The target was a plasmid stabilization system family protein from bacteria.

Target sequence (residues written without a prefix): MDFVVAPEARQDLIEIHNYISNDNPDAGARIIDDIFVAFAKLARRPNMGHLRHDLTTRNVRFWPVHSYLIIYDPNVVPIGIARVLSAYRDITKLME

Starting antibody Fv (heavy chain H: and light chain L:, each numbered sequentially): VH: QVQLQESGPGLVKPSETLSLTCTVSGFSINEARWHWVRQAPGKGLEWLGVIIRDEVAFYNTPFTSRLTISVDTSKNQFSLKLSSVTAADTAVYYCARSTYTLSFHWGQGTLVTVSS VL: EIVLTQSPDFQSVTPKEKVTITCRASQSVSIHLHWYQQKPDQSPKLLIKHKPTSLSGIPSRFSGSGSGTDFTLTINSLEAEDAATYYCQQYFLNFTTFGQGTKLEIK

Modelled complex:
Amino acid sequence: MDFVVAPEARQDLIEIHNYISNDNPDAGARIIDDIFVAFAKLARRPNMGHLRHDLTTRNVRFWPVHSYLIIYDPNVVPIGIARVLSAYRDITKLME
Amino acid sequence: QVQLQESGPGLVKPSETLSLTCTVSGFSINEARWHWVRQAPGKGLEWLGVIIRDEVAFYNTPFTSRLTISVDTSKNQFSLKLSSVTAADTAVYYCARSTYTLSFHWGQGTLVTVSS
Amino acid sequence: EIVLTQSPDFQSVTPKEKVTITCRASQSVSIHLHWYQQKPDQSPKLLIKHKPTSLSGIPSRFSGSGSGTDFTLTINSLEAEDAATYYCQQYFLNFTTFGQGTKLEIK
């Protein structure tokens, strides 16, 4: 199984990569690598992530990697990566 | 010191599968990122793909339908299979280990010629 | 896909001269770029990591600069042993591409 990264999620990844790499390029690259490995694992087991009705009414699942949340659509093939957001942000507002 | 050595047939017929193995010494294959890169004679470097933690592989877009990268942990080796080869696949093939920032430690390279 | 375009493709140079090689990315790669040196019949050798960082065994005459889309490798006072092909490499978002290469020959 494979995955598709939505344009918004790609922009999220760019921002994460640059933000962390500003002071620590190795840490920035490592976080991005860990996120892509998680995408591959979610593609193999689409229902592994969790529903978060407290955050959104959308039919999407959530999976944590470090301080970030992968937000993805498990109901399409290949799965759709919708967003990758810091857990410290207002996820409810960003999902509107 | 990590050392990488490519091995496999130097001559492959058109339409067949090119198969190479990289033997790793001095480092556990489970703990790094392992790449294949090739270089056609007189041409530049072309990244083919990577296998990460022996369970996840990513391929350069032109190769997604023909390329498989795999790991044999028991032999501390990783491998490349490239199907349906043509003369355009004639190249020196390098295996490499990378850091997360993709700075490469390269093997010696092995020439594979695709010819009748 | 991020395309890296180097300039020049080829340059014949005299020892002791300053040489500048450029690498332009089709979209920003921020600071995520390396430089490699490849001598004939040898594997590539890492020369400069993502920013000018002292690497063990790399002569100080090599330096790198730039960010975003425009990067430069500089060789101050070229030596005969520097005859080689030079490649830039980007490593943005878990994928990598190489520039087409710049070949330096000694006159």

All structures and effects described here were predicted by computation, and none was measured in an experiment.

## Variant 1: H:53

Substituting R to K at position H:53 left the ranking about the same. Lysine, like arginine, formed a salt bridge with target D34 and packed against V37, so either long, positive side chain appeared to suit this CDR-H2 site. The starting sequence remained the working design.

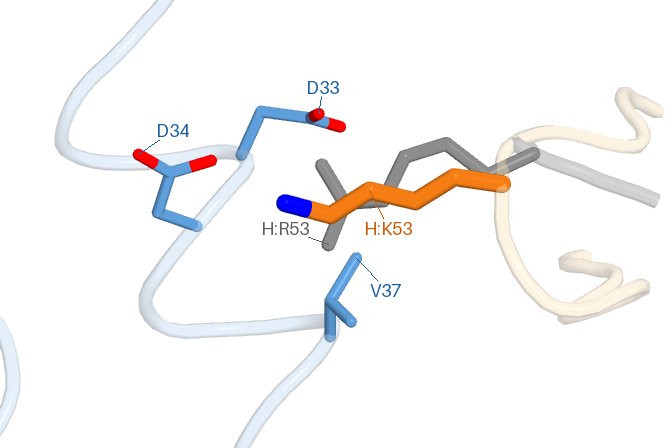
R to K at position H:53, with the old side chain in gray, the new one in orange and target D33, D34 and V37 in blue. Throughout, dashed lines are the polar contacts of just the one model drawn; the discussion ignores those that don't recur across predictions.

## Variant 2: L:94

With N to D at position L:94, the antibody ranked better and became the working design. In CDR-L3, asparagine had touched target I32 and hydrogen-bonded to D33. Aspartate instead formed a salt bridge with R10 and lay against F36, in a shifted pose. Its negative charge plausibly favored basic R10 over acidic D33.

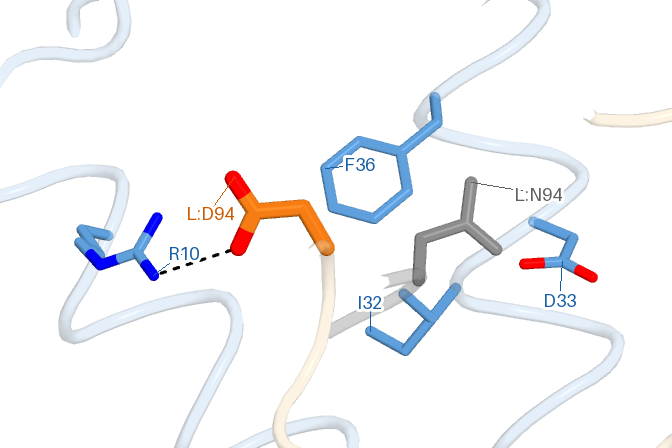
N to D at position L:94, with target R10, I32, D33 and F36.

## Variant 3: L:92 and L:94

Combining F to L at position L:92 with D back to N at position L:94 outperformed the working design in silico, and both were carried forward. Leucine kept phenylalanine's contact with target I14. The pose shifted again, and asparagine gave up the R10 salt bridge to pack against A29 and I32, hydrogen-bonding to D33 and the A29 backbone.

This design differed from the start only at L:92, so leucine was preferred to phenylalanine there when L:94 was asparagine. Perhaps the smaller side chain let the loop settle more favorably.

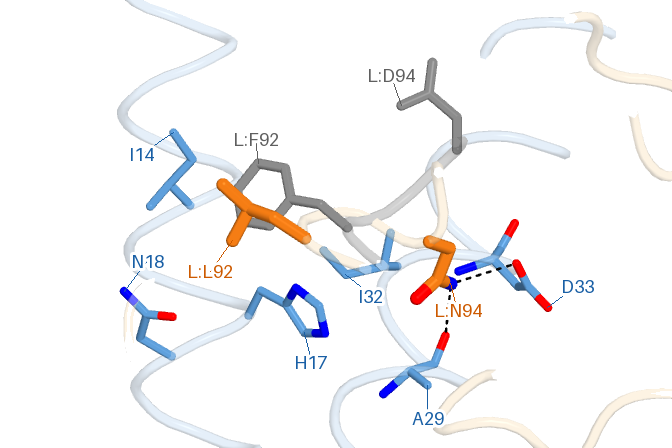
F to L at position L:92 and D to N at position L:94, with the old binder laid onto the new pose beside target I14, H17, N18, A29, I32 and D33.

## Variant 4: H:33 and L:95

The pairing of R to Y at position H:33 and F to V at position L:95 ranked far worse and was dropped. Tyrosine still touched target D33 but could not replace arginine's salt bridge. Valine, shorter than phenylalanine, lost F36 and found no consistent partner. Either loss, or both, could have caused the decline.

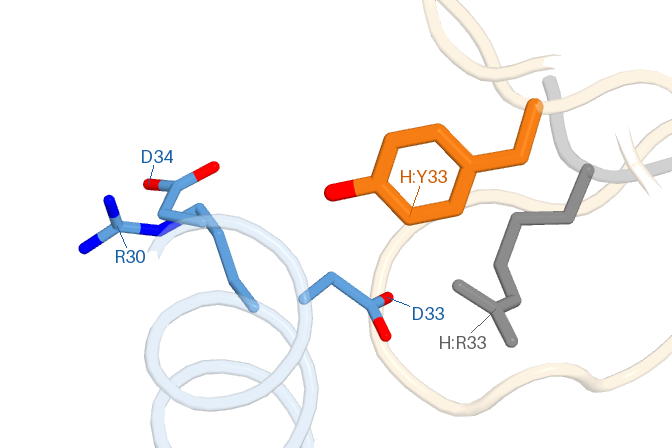
R to Y at position H:33, with target R30, D33 and D34.

## Variant 5: H:100

Changing Y to R at position H:100 was expected to reduce affinity, so tyrosine stayed. This CDR-H3 residue had rested across target D26, A29 and R30, whereas arginine touched only D26 and made no salt bridge. The ring probably covered the helix better than a flexible chain bearing the same charge as R30.

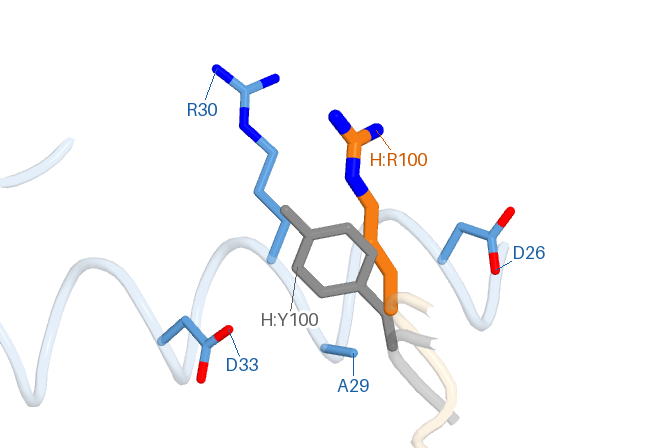
Y to R at position H:100, with target D26, A29, R30 and D33.

## Variant 6: L:92

The substitution L to D at position L:92 made little difference to the ranking and was not adopted. A hydrophobic contact with target I14 gave way to a salt bridge with R10. The pose also moved, pairing H:E55 with target R44 while H:I52 and H:R53 left V37. These gains and losses apparently balanced.

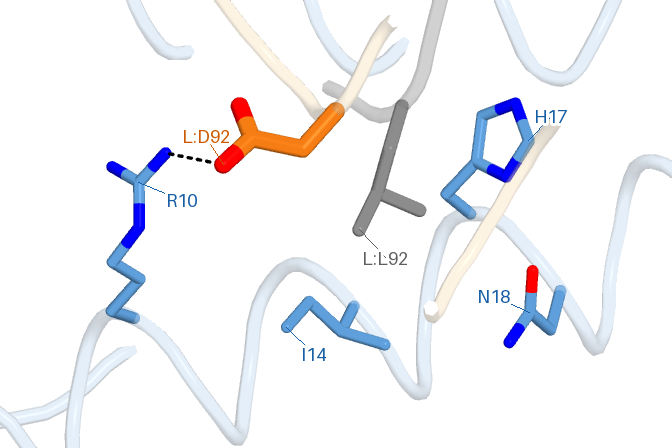
L to D at position L:92, with target R10, I14, H17 and N18.

## Variant 7: L:95

A variant carrying F to P at position L:95 underperformed by a wide margin in silico and was set aside. Phenylalanine had packed against target F36, but proline held no lasting contact with the target. Together with variant 4, this suggested that the aromatic pairing mattered, although proline may also have distorted the loop: the backbone hydrogen bond from L:L93 to target H17 disappeared too.

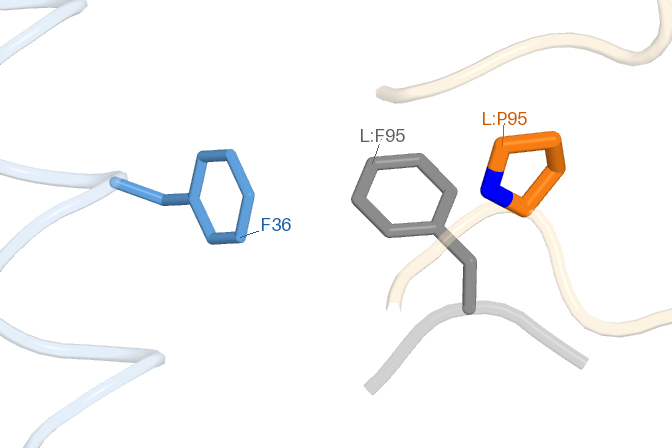
F to P at position L:95, with target F36.

## Variant 8: H:52

Substituting I to V at position H:52 was expected neither to help nor to hurt, and isoleucine was retained. It had packed against target D33 and V37, which valine, one carbon smaller, only grazed. Close packing here therefore seemed to contribute little.

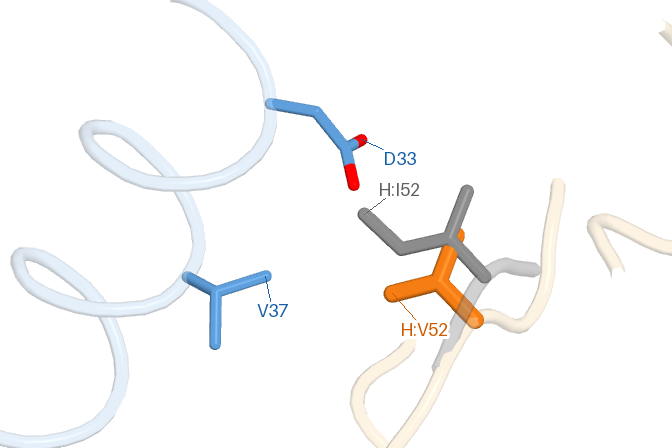
I to V at position H:52, with target D33 and V37.

## Variant 9: L:30

The change of S to N at position L:30 was expected to enhance affinity and entered the working design. Serine had hydrogen-bonded to target N18, whereas the larger asparagine packed against it. Nearby, L:I31 gained contact with target S21, L:H50 with P25 and L:Y91 with H17. The benefit may have come from this closer seating of the light chain, even though some heavy-chain contacts were lost.

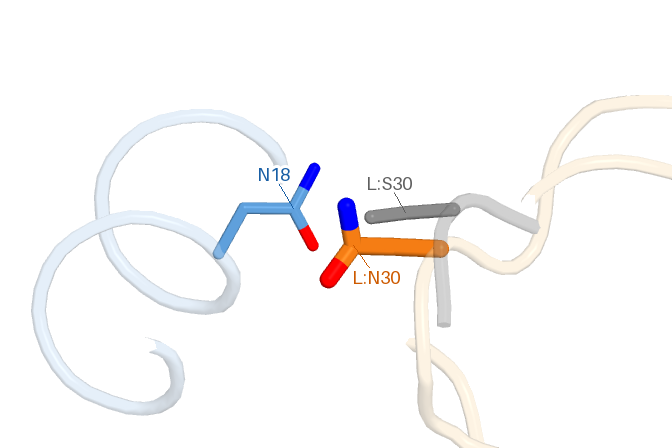
S to N at position L:30, with target N18.

## Variant 10: L:93

With L to N at position L:93, the design ranked far worse, and leucine was kept. Leucine had lain against target L13, I14 and H17. Asparagine still touched L13 and I14, preserved the backbone hydrogen bond to H17 and even added another hydrogen bond to it. That bond probably could not repay the cost of placing a polar amide on a hydrophobic patch.

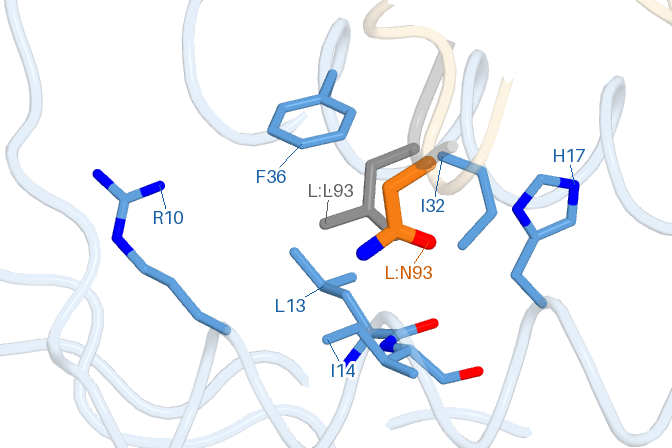
L to N at position L:93, with target R10, L13, I14, H17, I32 and F36.

## Variant 11: H:52

The variant with I to M at position H:52 ranked level with the working design, which stayed unchanged. Methionine met target V37 just as isoleucine had. Along with the valine result, this suggested a site tolerant of differently shaped hydrophobic side chains.

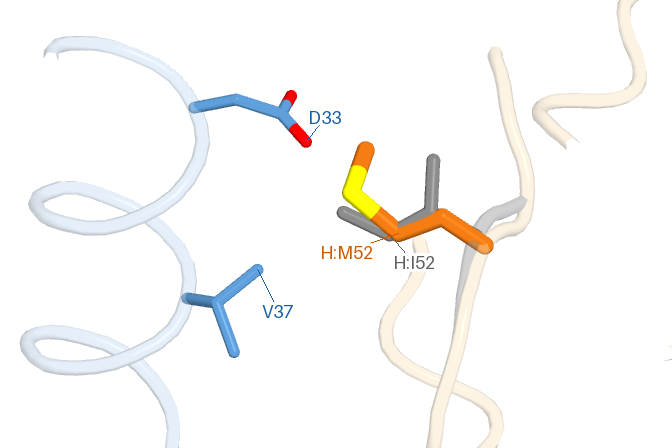
I to M at position H:52, with target D33 and V37.

## Variant 12: L:93 and L:94

Together, L to I at position L:93 and N to I at position L:94 were expected to hurt severely, and neither was kept. L:I93 retained target L13 and I14 and reached I32, but lost both the packing and the backbone hydrogen bond with H17. L:I94 touched F36 instead of A29 and I32, and its side chain could not hydrogen-bond to the A29 backbone. Adjacent β-branched residues may have fitted the loop poorly, but their effects could not be separated.

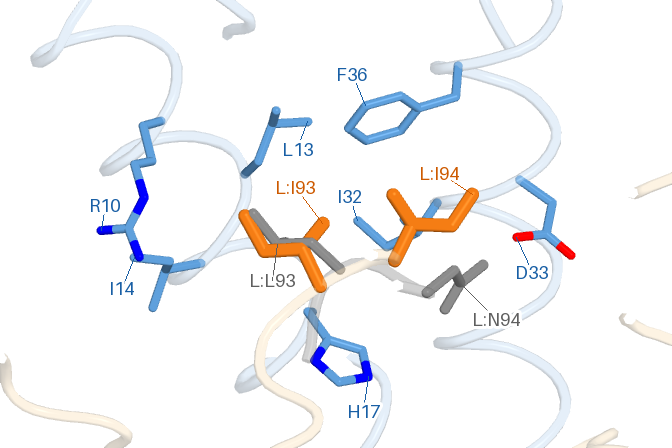
L to I at position L:93 and N to I at position L:94, with target residues including L13, I14, H17, I32 and F36.

## Variant 13: H:33 and H:58

Combining R to K at position H:33 with F to V at position H:58 underperformed in silico, leaving the working design as it was. Lysine preserved the salt bridge to target D33. Valine kept F36 but lost F3, which the larger ring had also reached. Reduced aromatic packing was a plausible cause, though neither substitution was tested alone.

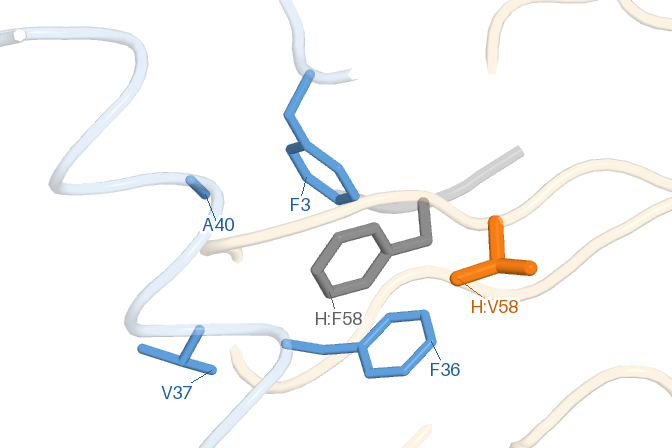
F to V at position H:58, with target F3, F36, V37 and A40.

## Variant 14: L:94

Substituting N to S at position L:94 ranked worse, so asparagine remained. Serine hydrogen-bonded to target D33 and touched F36, but gave up the A29 backbone hydrogen bond and the packing against A29 and I32. Aspartate had also lacked those contacts in variant 2, yet its salt bridge to R10 may have offered compensation that serine could not.

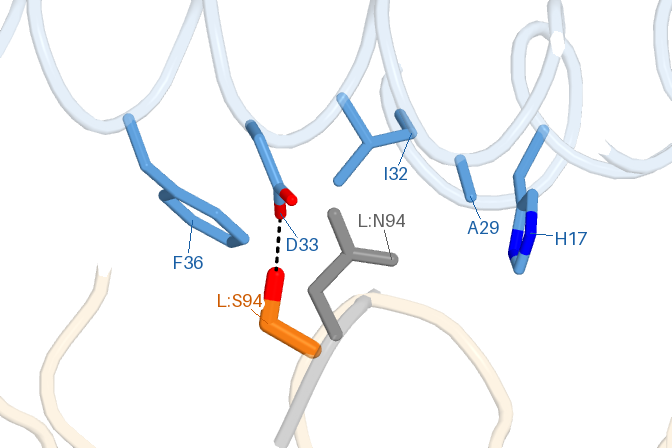
N to S at position L:94, with target H17, A29, I32, D33 and F36.

## Variant 15: H:101 and L:30

Introducing T to Y at position H:101 with N to Y at position L:30 was expected to reduce affinity sharply, and the pair was discarded. H:Y101 kept threonine's contacts with target P25 and D26, while L:Y30 kept N18 and added I14, so the local contacts did not explain the result. Farther away, H:I52 and H:R53 left V37, and H:D54 lost its salt bridge to K41. One or both bulky rings may have disturbed the wider fit.

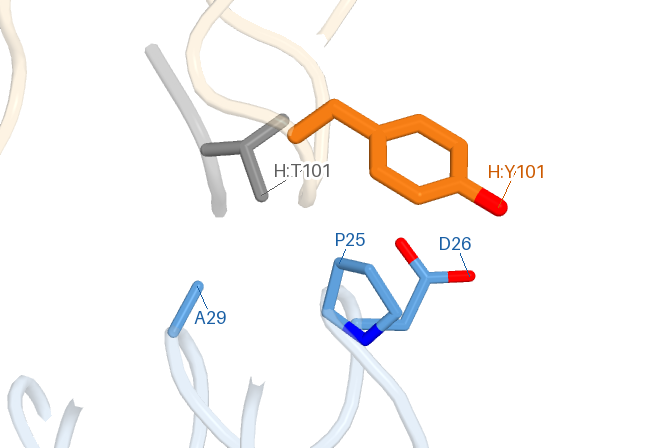
T to Y at position H:101, with target P25, D26 and A29.

## The final design

Variant 9 was the best design overall and ranked far better than the start. It carried F to L at position L:92 and S to N at position L:30.

Final sequence: VH: QVQLQESGPGLVKPSETLSLTCTVSGFSINEARWHWVRQAPGKGLEWLGVIIRDEVAFYNTPFTSRLTISVDTSKNQFSLKLSSVTAADTAVYYCARSTYTLSFHWGQGTLVTVSS VL: EIVLTQSPDFQSVTPKEKVTITCRASQSVNIHLHWYQQKPDQSPKLLIKHKPTSLSGIPSRFSGSGSGTDFTLTINSLEAEDAATYYCQQYLLNFTTFGQGTKLEIK

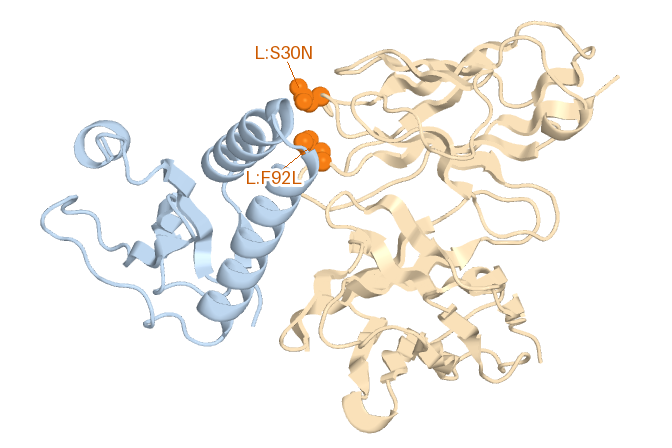
The final complex, with the target in pale blue, the binder in pale orange and the side chains that differ from the start as orange spheres.

## What the target wanted from a binder

The predictions favored a CDR-L3 that matched the hydrophobic surface of the target's helices, with leucine at L:93 against L13, I14 and H17 and phenylalanine at L:95 against F36. Between them, L:94 suited a polar residue with a specific partner, either asparagine bonded to the A29 backbone or, in another pose, aspartate paired with R10. Leucine or aspartate served at L:92, and asparagine was preferred to serine at L:30, beside N18.

On the heavy chain, the predictions favored tyrosine at H:100 across A29 and R30. The best design also kept H:R33 paired with D33 and H:F58 against F3 and F36, although support for these came only from double substitutions. Arginine or lysine served at H:53 opposite D34, and isoleucine, valine or methionine at H:52.

The single substitutions to avoid, by these predictions, were asparagine at L:93, serine at L:94, proline at L:95 and arginine at H:100. Also disfavored were paired isoleucines at L:93 and L:94, paired tyrosines at H:101 and L:30, and replacing H:R33 while shrinking H:F58 or L:F95 to valine.